A phenylalanine on a short helix marked this site on ClpS, the Clp protease adaptor, here from Cytophagia (the sequence may cover just one domain). An acidic loop led into that helix, and a second helix lay alongside it. The binder was an antibody Fv, with residues numbered sequentially along each chain. All structures and binding effects described here came from computation, and none from measurement.

Target sequence: MRLSYKEQESVDVLEEVVEEDLCDLVVFNDDVNTFEHVINILMKVCKHSAEQAEQCTLLIHYKGKCTVKHGSFTELRPMCESILDAGITATVM

Starting heavy and light chains: VH: QVQLQQPGAELVKPGASVKLSCKASGYTITGFGMNWVKQRPGQGLEWIGNIIAVFSLTNYNERFKSKATLTVDTSSSTAYMQLSSLTSDDSAVYYCARHLGVSTGIGYWGQGTLVTVSA VL: EIVMTQAAPSVPVTPGESVSISCRSSKSLVNDVGNSLLYWFLQRPGQSPQLLIYRASKRASGVPDRFSGSGSGTAFTLRISRVEAEDVGVYYCLQTIQEPYTFGAGTKLELK

The two are predicted to dock like this:
Amino acid sequence: MRLSYKEQESVDVLEEVVEEDLCDLVVFNDDVNTFEHVINILMKVCKHSAEQAEQCTLLIHYKGKCTVKHGSFTELRPMCESILDAGITATVM
Amino acid sequence: QVQLQQPGAELVKPGASVKLSCKASGYTITGFGMNWVKQRPGQGLEWIGNIIAVFSLTNYNERFKSKATLTVDTSSSTAYMQLSSLTSDDSAVYYCARHLGVSTGIGYWGQGTLVTVSA
Amino acid sequence: EIVMTQAAPSVPVTPGESVSISCRSSKSLVNDVGNSLLYWFLQRPGQSPQLLIYRASKRASGVPDRFSGSGSGTAFTLRISRVEAEDVGVYYCLQTIQEPYTFGAGTKLELK
């Protein structure tokens, strides 16, 4: 008998309880891009509402960065690449 | 090419108001913050404030809050600073200066407007 | 509000020499991402200020590599190697970490 039948939901618990490492998609300010460009890219790529994108862009301006999305690395990487392709500095951390 | 065009001079009377213009070309004026800077003859530079039109946000140096009012007219691509209740202490060159990007750095300057307050 | 101090009001120089101009801030200029929000400008006689260095050490577009910035936190240096006649003017530092933005009083570079 398996020890932890707590693993008895082992099939589903095994798969879903094993938490992926949560990462942050972070966007940084720069000395090139407009406020509107940053706002539009956050809405397009990160699916921000206009209000959310504006708030993040203000934080980017005044604080230098903003975490714009939480998720797994697999989920965030293509978003980060899209932001980088748009000429905005970003990383997954 | 980014350019900020300011009139060269304004002659005004004590107690009056003046509205200084800064016409932007080579970019969309709402895309960046616009800063205003005072320089008295033979003296250094003093930040007056800025306006970030996309957020309808104005920030003032406390020293200038009752003196300066910043606005932007997007249809004419022009930033304005109104100076009220002019005295001889307001005689100076006034520059507009644009933010470099989404950061707080300042990089593109107009040529300045010399304001002379005399009776 | 942050006080920016440029201790030398003027620096005489012979063309071809190297010089350094100092700027100190009363508080750290480092933001949450580790950048020092310190900027250097040159105001040539009769002209508006021109950006030379942003974020303490990065040269603005079109600025010759004989201009370099260094320092972090509260102490900063602009270095000009092989000074040329066109480098004459007043050099200002600026902080933008905190409003009001504040400039140093300026350091005038003069030819001997």

In the starting model, heavy CDR-H1 and CDR-H2 gathered around that phenylalanine, target F35. Heavy CDR-H3 reached between the target's acidic loop, which carries D30 and D31, and target H61 on the second helix. The light chain met target F28, N29, D31 and K65. The starting design served as the first running best.

## Step 1: heavy H99->S + L100->H

Both mutations fell in CDR-H3, where heavy H99 grazed target H61 and heavy L100 rested against target D31. Predicted binding went down sharply, and the pair was dropped.

The variant could not be placed on the target with confidence, so it offered no new contacts to read. Shrinking one side chain while making its neighbor polar may have unsettled the loop, but the two effects could not be separated.

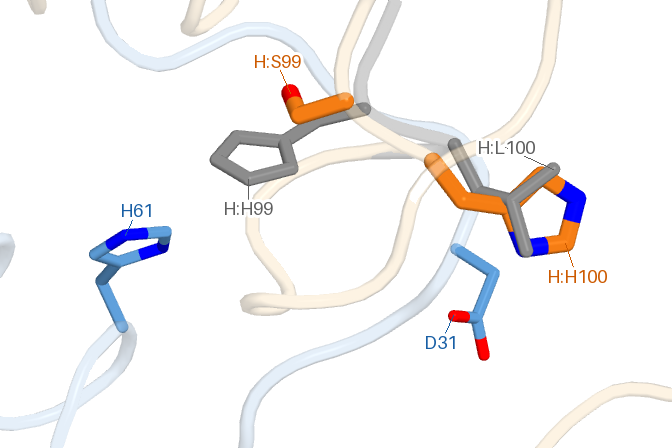
Heavy H99->S + L100->H near target D31 and H61, with old side chains in gray, new ones in orange and target residues in blue. Only one of the repeated predictions is pictured each time, with dashes for its possible hydrogen bonds; the text counts only contacts that most of the models share.

## Step 2: light Y54->E

Light Y54, a framework residue, lay against target D31. With glutamate there, the binder was predicted to bind worse, and the tyrosine stayed.

The new carboxylate sat close to that of target D31. Repulsion between like charges, together with the loss of the ring's packing surface, was the likely cost.

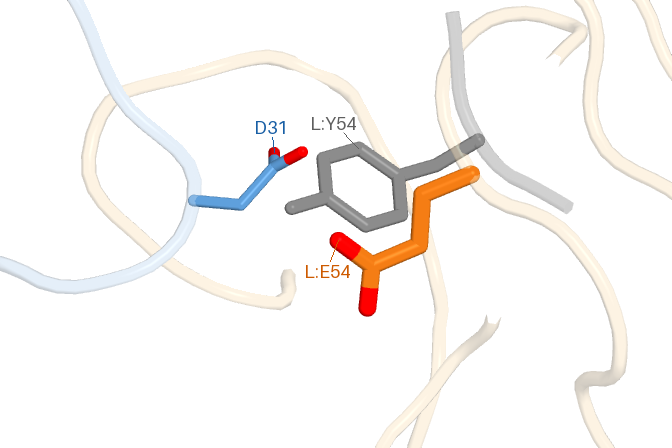
Light Y54->E beside target D31.

## Step 3: heavy F55->P

Heavy F55, in CDR-H2, spanned both target helices, touching F35 and I39 on one and E54, T57 and L58 on the other. Proline proved strongly affinity-reducing in the model and was discarded.

It reached only target E54 and L58, and neighboring heavy V54 also lost its hold on target F35. Proline was probably too short to cover this largely nonpolar patch, and its constrained backbone may have shifted the loop.

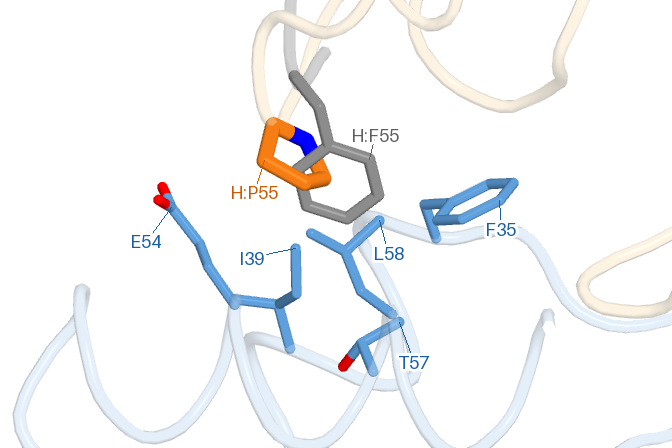
Heavy F55->P with target F35, I39, E54, T57 and L58.

## Step 4: heavy G31->H + L57->H

Heavy G31, in CDR-H1, made a backbone-to-backbone hydrogen bond with target F35, while heavy L57, in CDR-H2, leaned on target Y62. Computed binding fell with the two histidines, and neither was kept.

Heavy H31 preserved the backbone bond, packed against target T34 and E36, and hydrogen-bonded to E36. Heavy H57 moved over to target L58. Elsewhere, heavy N59, heavy S103 and light D32 gained packing, but heavy T30 lost its bond to target E36, heavy T104 left target H61 and light V33 left target K65. The new contacts seemed to come at the expense of established ones, though neither mutation could be singled out.

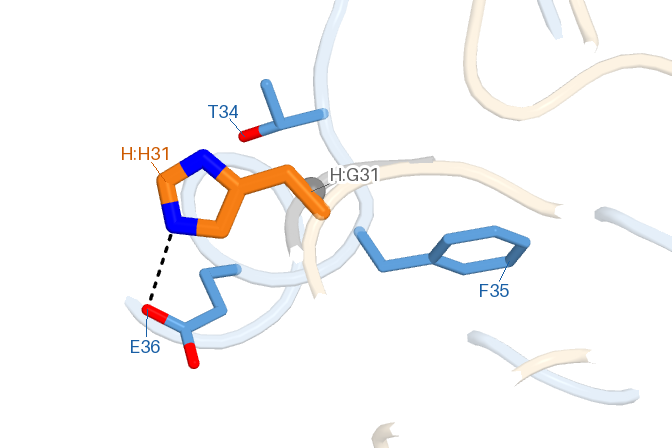
Heavy G31->H, one of the two mutations, with target T34, F35 and E36.

## Step 5: heavy V102->W

Heavy V102, in CDR-H3, sat among target N29, D30, F35, V38 and I60, and its backbone hydrogen-bonded to target D30, N33 and H61. With tryptophan, the binder was expected to bind better, and this became the running best.

Heavy W102 kept the valine's packing partners and extended to target V27, F28, N33 and T57. It held the backbone bonds to N33 and H61, and its side chain hydrogen-bonded to D30. Nearby, heavy S103 gave up some contact with target N29 and D30, and heavy L57 shifted from target Y62 to L58. Valine had apparently left a pocket underfilled. An indole suited it, offering a broad surface to the nonpolar walls and an NH group to the aspartate.

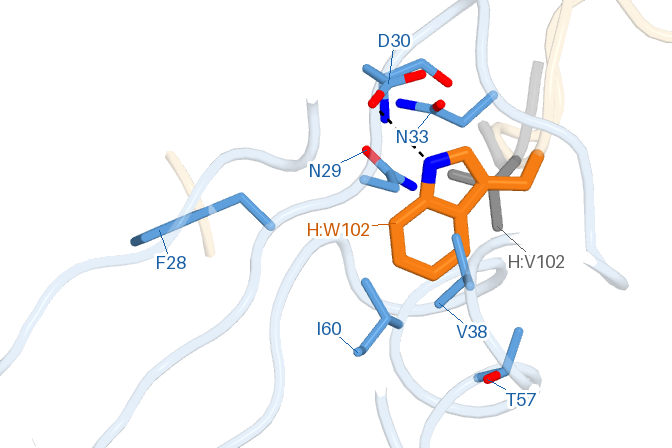
Heavy V102->W among target F28, N29, D30, N33, V38, T57 and I60.

## Step 6: heavy L100->R

In the running best, now carrying heavy W102, heavy L100 still packed against target D31. Arginine was a strongly affinity-reducing change in the prediction and was rejected.

Heavy R100 kept the packing and added a salt bridge to D31, so the contacts did not explain the loss. Light R55 already paired with that aspartate, and a second arginine may have crowded the space or been costly to strip of water.

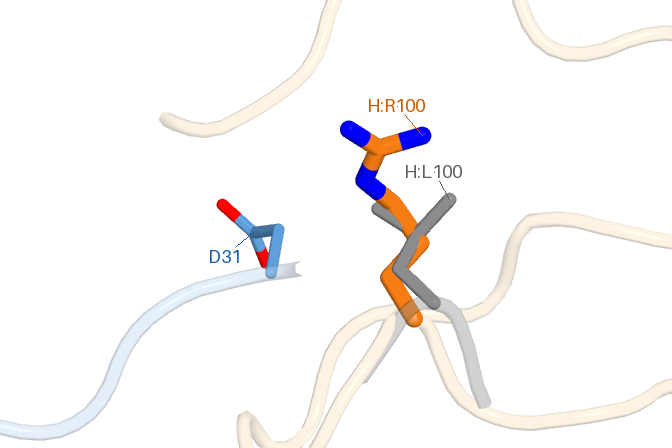
Heavy L100->R beside target D31.

## Step 7: light D32->S

Light D32, in CDR-L1, only brushed target K63 and K65. With serine, predicted binding stayed about where it was, and the running best did not change.

The serine hydrogen-bonded to the backbone of target K63. At the rim of the interface, such a bond probably did little more than replace one to water, and the aspartate's charge seemed to have mattered little.

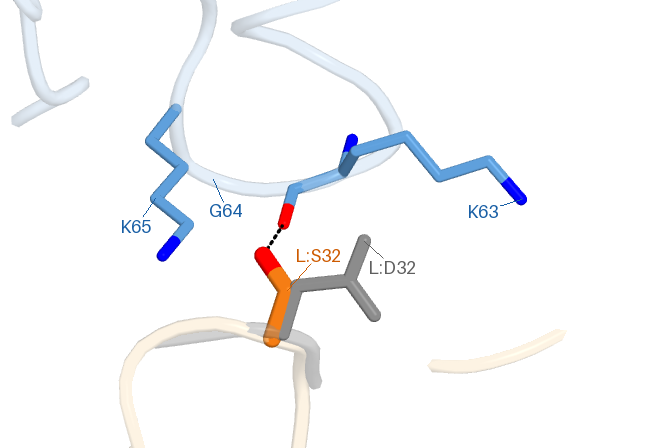
Light D32->S near target K63, G64 and K65.

## Step 8: heavy F55->L + S103->R

Heavy F55 covered the patch between the target's helices. Heavy S103, in CDR-H3, hydrogen-bonded to target D31 and, backbone to backbone, to target D30. With both replaced, the binder was predicted to bind far worse, so the originals remained.

No reliable complex emerged. Leucine may have covered less of the patch, or arginine may have been too bulky for the serine's place against the acidic loop. Neither was tried alone.

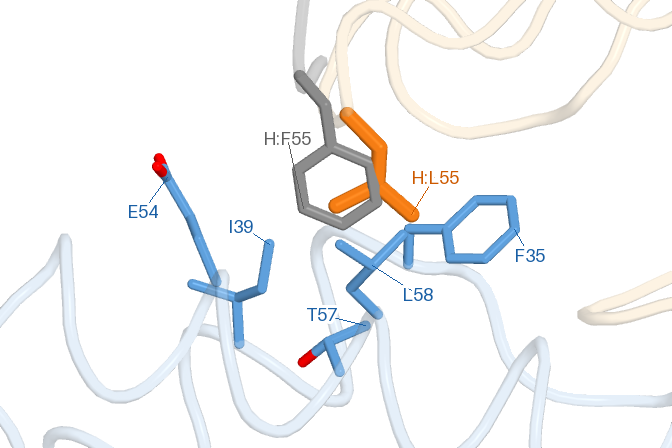
Heavy F55->L, one of the two mutations, with target F35, I39, E54, T57 and L58.

## Step 9: heavy L100->F

This mutation put an aromatic ring where heavy L100 met target D31. The modelled effect was a reduction in affinity, and leucine was retained.

Heavy F100 still packed on D31, and heavy H99 settled against target H61. Heavy W102 lost its side-chain bond to target D30 while gaining backbone bonds to D30 and T57. The larger ring may have nudged CDR-H3 and changed how the tryptophan sat. Together with the arginine result, this suggested that leucine's shape mattered here.

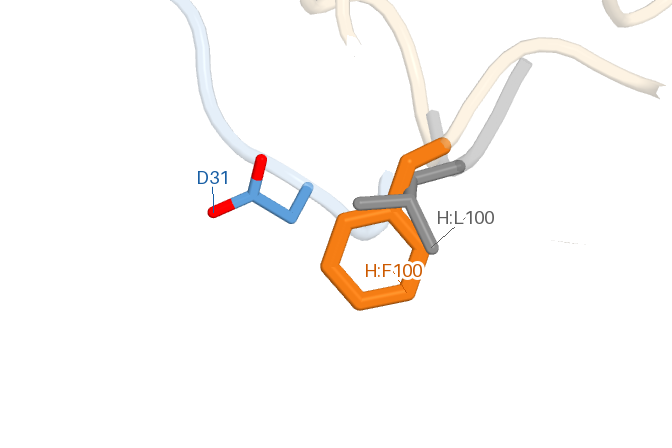
Heavy L100->F beside target D31.

## Step 10: light D32->N

Asparagine removed the charge of light D32, at the fringe of target K63 and K65, while preserving its shape. Computed binding stayed essentially put, and the aspartate was left in place.

Light N32 touched the two lysines just as faintly. As with serine, the result implied that a nearby opposite charge was worth little without close pairing.

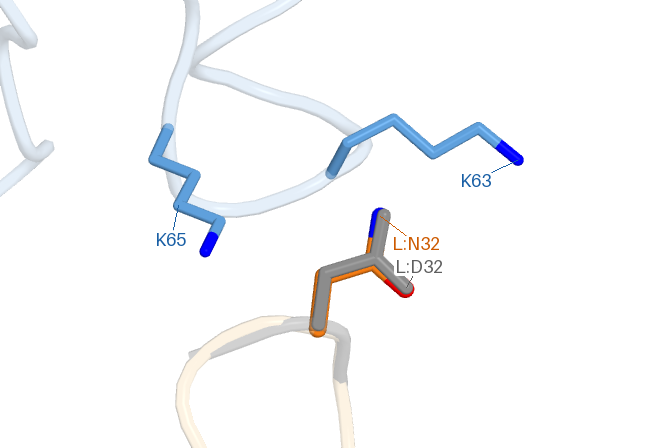
Light D32->N near target K63 and K65.

## Step 11: heavy G33->R

Heavy G33, in CDR-H1, made only glancing contact with target F35. With arginine there, the binder was expected to bind far worse, and the glycine stayed.

The model found no dependable binding arrangement. A glycine with little contact can still matter by leaving room, and a long, charged side chain probably could not fit so close to the target's phenylalanine.

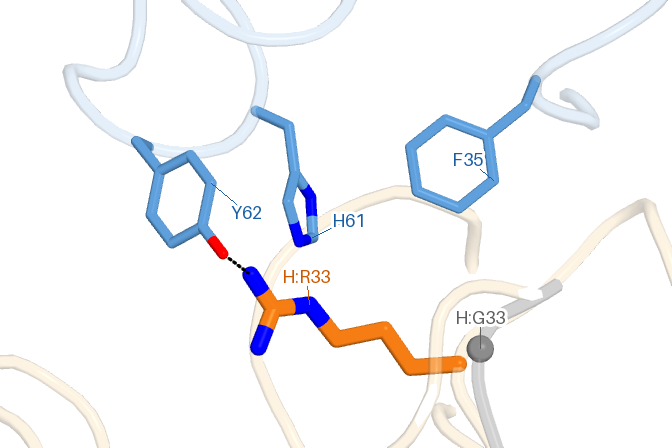
Heavy G33->R with target F35, H61 and Y62.

## Step 12: light R55->Q

Light R55, in CDR-L2, formed a salt bridge with target D31. Glutamine came out as strongly affinity-reducing in the computation and was not carried forward.

Light Q55 scarcely reached D31. Being shorter and neutral, it could not replace the ion pair, which appeared to be an important anchor on the acidic loop.

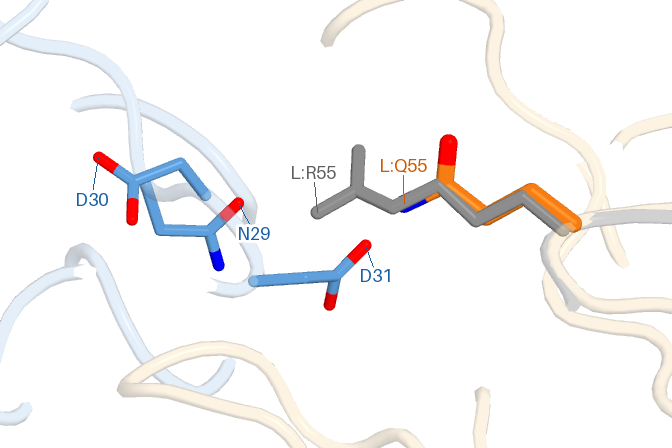
Light R55->Q with target N29, D30 and D31.

## Step 13: heavy L100->P

Here proline replaced the CDR-H3 leucine that lay against target D31. Predicted binding dropped steeply, and the running best stood.

The variant had no convincing position on the target. Proline lacks a backbone NH and restricts the chain, so it may have distorted the stretch that presented heavy W102 and S103. That would fit the other signs that this position helped shape the loop.

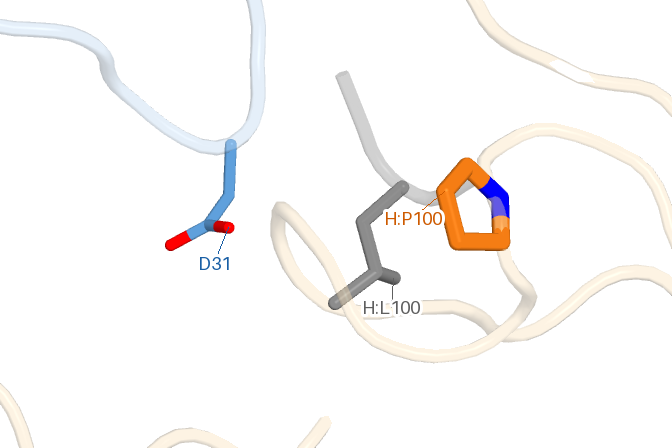
Heavy L100->P near target D31, with the variant laid onto the earlier design's pose.

## Step 14: heavy L100->P + light R55->Y

This pair changed two partners of target D31, removing the packing of heavy L100 and the salt bridge of light R55. The binder was predicted to bind far worse, and both mutations were set aside.

Again the complex could not be modelled with confidence. Tyrosine could not supply a positive charge, but proline alone had already produced a large predicted loss, so the step showed only that tyrosine did not rescue it.

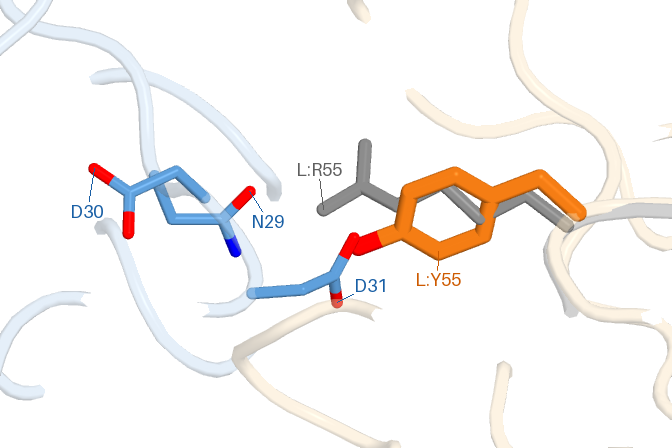
Light R55->Y, one of the two mutations, near target N29, D30 and D31, with the variant laid onto the earlier design's pose.

## Step 15: heavy V54->L + T58->V

In CDR-H2, heavy V54 packed against target F35 and E36, while heavy T58 had no consistent contact with the target. Together the mutations were affinity-enhancing in the model, and both joined heavy W102 in the running best.

Heavy L54 touched the same target residues as the valine, and heavy V58 stayed out of contact. Heavy L57 returned from target L58 to Y62, and heavy F55 lost touch with target T57. The longer leucine may have fitted more snugly against F35, or the valine at heavy position 58 may have steadied the loop. The contacts did not settle which.

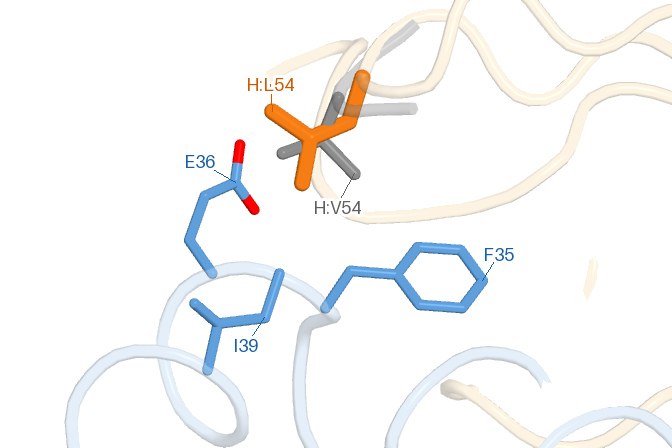
Heavy V54->L, one of the two mutations, with target F35, E36 and I39.

## Step 16: heavy W102->E

Heavy W102 filled the pocket lined by target V27, F35, V38 and I60, among others, and hydrogen-bonded to target D30, N33 and H61. With glutamate, computed binding fell a long way, and the tryptophan was kept.

No trustworthy complex was obtained. Glutamate would have put a negative charge among nonpolar side chains and next to target D30. The order of tryptophan, then valine, then glutamate fitted a pocket that favored hydrophobic bulk.

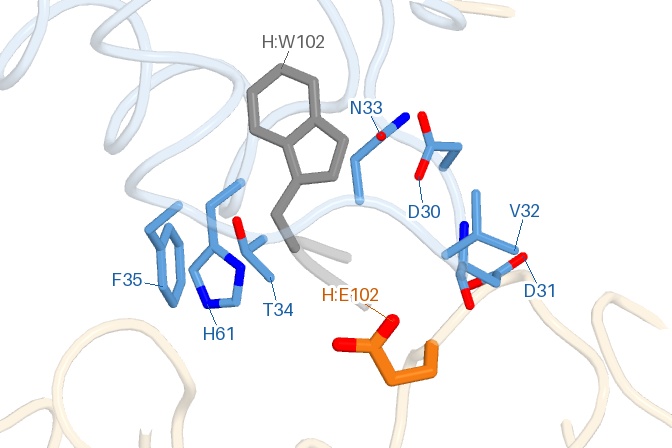
Heavy W102->E with target D30, D31, V32, N33, T34, F35 and H61, with the variant laid onto the earlier design's pose.

## Step 17: heavy L54->N + light D32->I

Heavy L54 lay against target F35 and E36, and light D32 skimmed target K63 and K65. With this pair, the binder was expected to bind far worse, and neither mutation was adopted.

The modelled placement was too uncertain to yield contacts. A polar amide against target F35 was a plausible cause, since the light position had tolerated other changes. Those had been small and polar, however, so isoleucine could not be cleared.

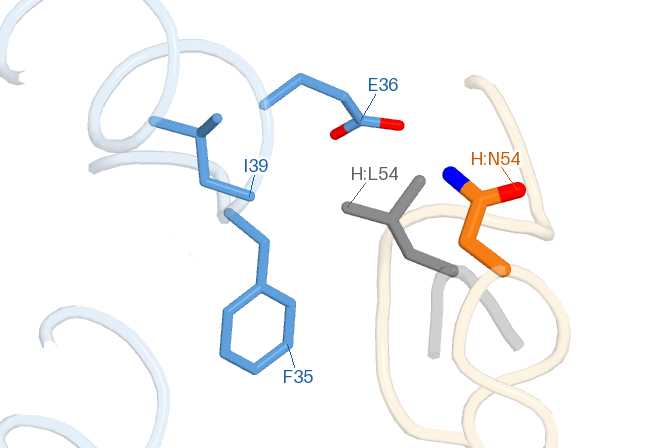
Heavy L54->N, one of the two mutations, near target F35, E36 and I39, with the variant laid onto the earlier design's pose.

## Step 18: heavy I52->L

Heavy I52, in CDR-H2, packed against target F35. Its isomer leucine was an affinity-enhancing change in the prediction and entered the running best.

Heavy L52 still touched F35, while heavy F55 regained target T57 and heavy S103 recovered a hydrogen bond to the backbone of target D30. Moving the side chain's branch point outward may have let the surrounding loops seat more closely.

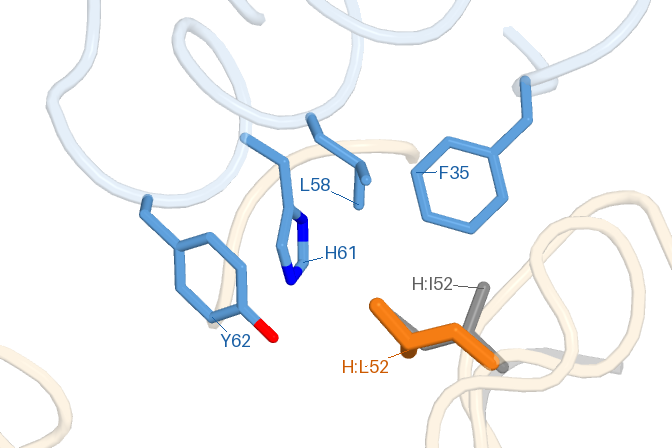
Heavy I52->L with target F35, L58, H61 and Y62.

## The final design

The best design overall carried heavy I52->L + V54->L + T58->V + V102->W, with the light chain unchanged. It was predicted to bind far better than the starting design, and its interface was modelled with confidence.

Final heavy and light chains: VH: QVQLQQPGAELVKPGASVKLSCKASGYTITGFGMNWVKQRPGQGLEWIGNILALFSLVNYNERFKSKATLTVDTSSSTAYMQLSSLTSDDSAVYYCARHLGWSTGIGYWGQGTLVTVSA VL: EIVMTQAAPSVPVTPGESVSISCRSSKSLVNDVGNSLLYWFLQRPGQSPQLLIYRASKRASGVPDRFSGSGSGTAFTLRISRVEAEDVGVYYCLQTIQEPYTFGAGTKLELK

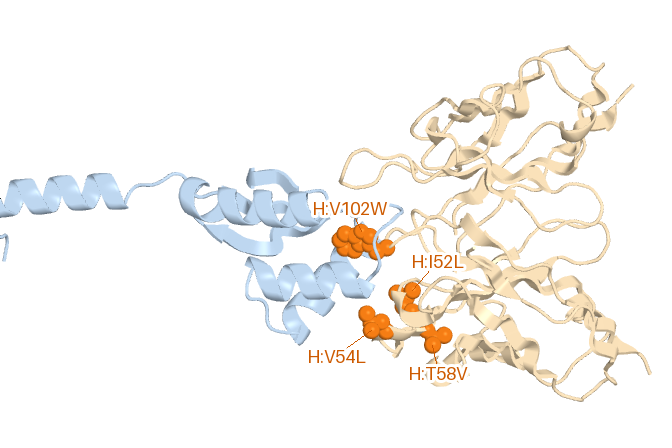
The whole final complex, with the target in pale blue, the binder in pale orange and the side chains that differ from the start as orange spheres.

## What the target wanted

The predictions favored a large aromatic side chain in the pocket bounded by target V27, F35, V38 and I60. Tryptophan at heavy 102 was the best of those tried, filling the space while hydrogen-bonding to target D30. Around target F35 they favored close nonpolar packing, with leucine at heavy 52, phenylalanine at heavy 55 and room left by glycine at heavy 33. Leucine at heavy 54 was favored too, though only tested together with valine at heavy 58.

At target D31, the preferred arrangement was a salt bridge from light R55, flanked by light Y54 and heavy L100. Hydrogen bonds from heavy T30, G31, N59 and S103 completed the final interface, but their individual worth was not isolated. Light 32 accepted small polar residues with no predicted gain.

The predictions argued against acidic side chains beside target D30 or D31, proline at heavy 55 or 100, arginine at heavy 33, and any of the tested replacements for heavy L100. An added salt bridge or hydrogen bond did not by itself improve predicted binding. The modelled gains came with hydrophobic side chains that seemed to fit the site more closely.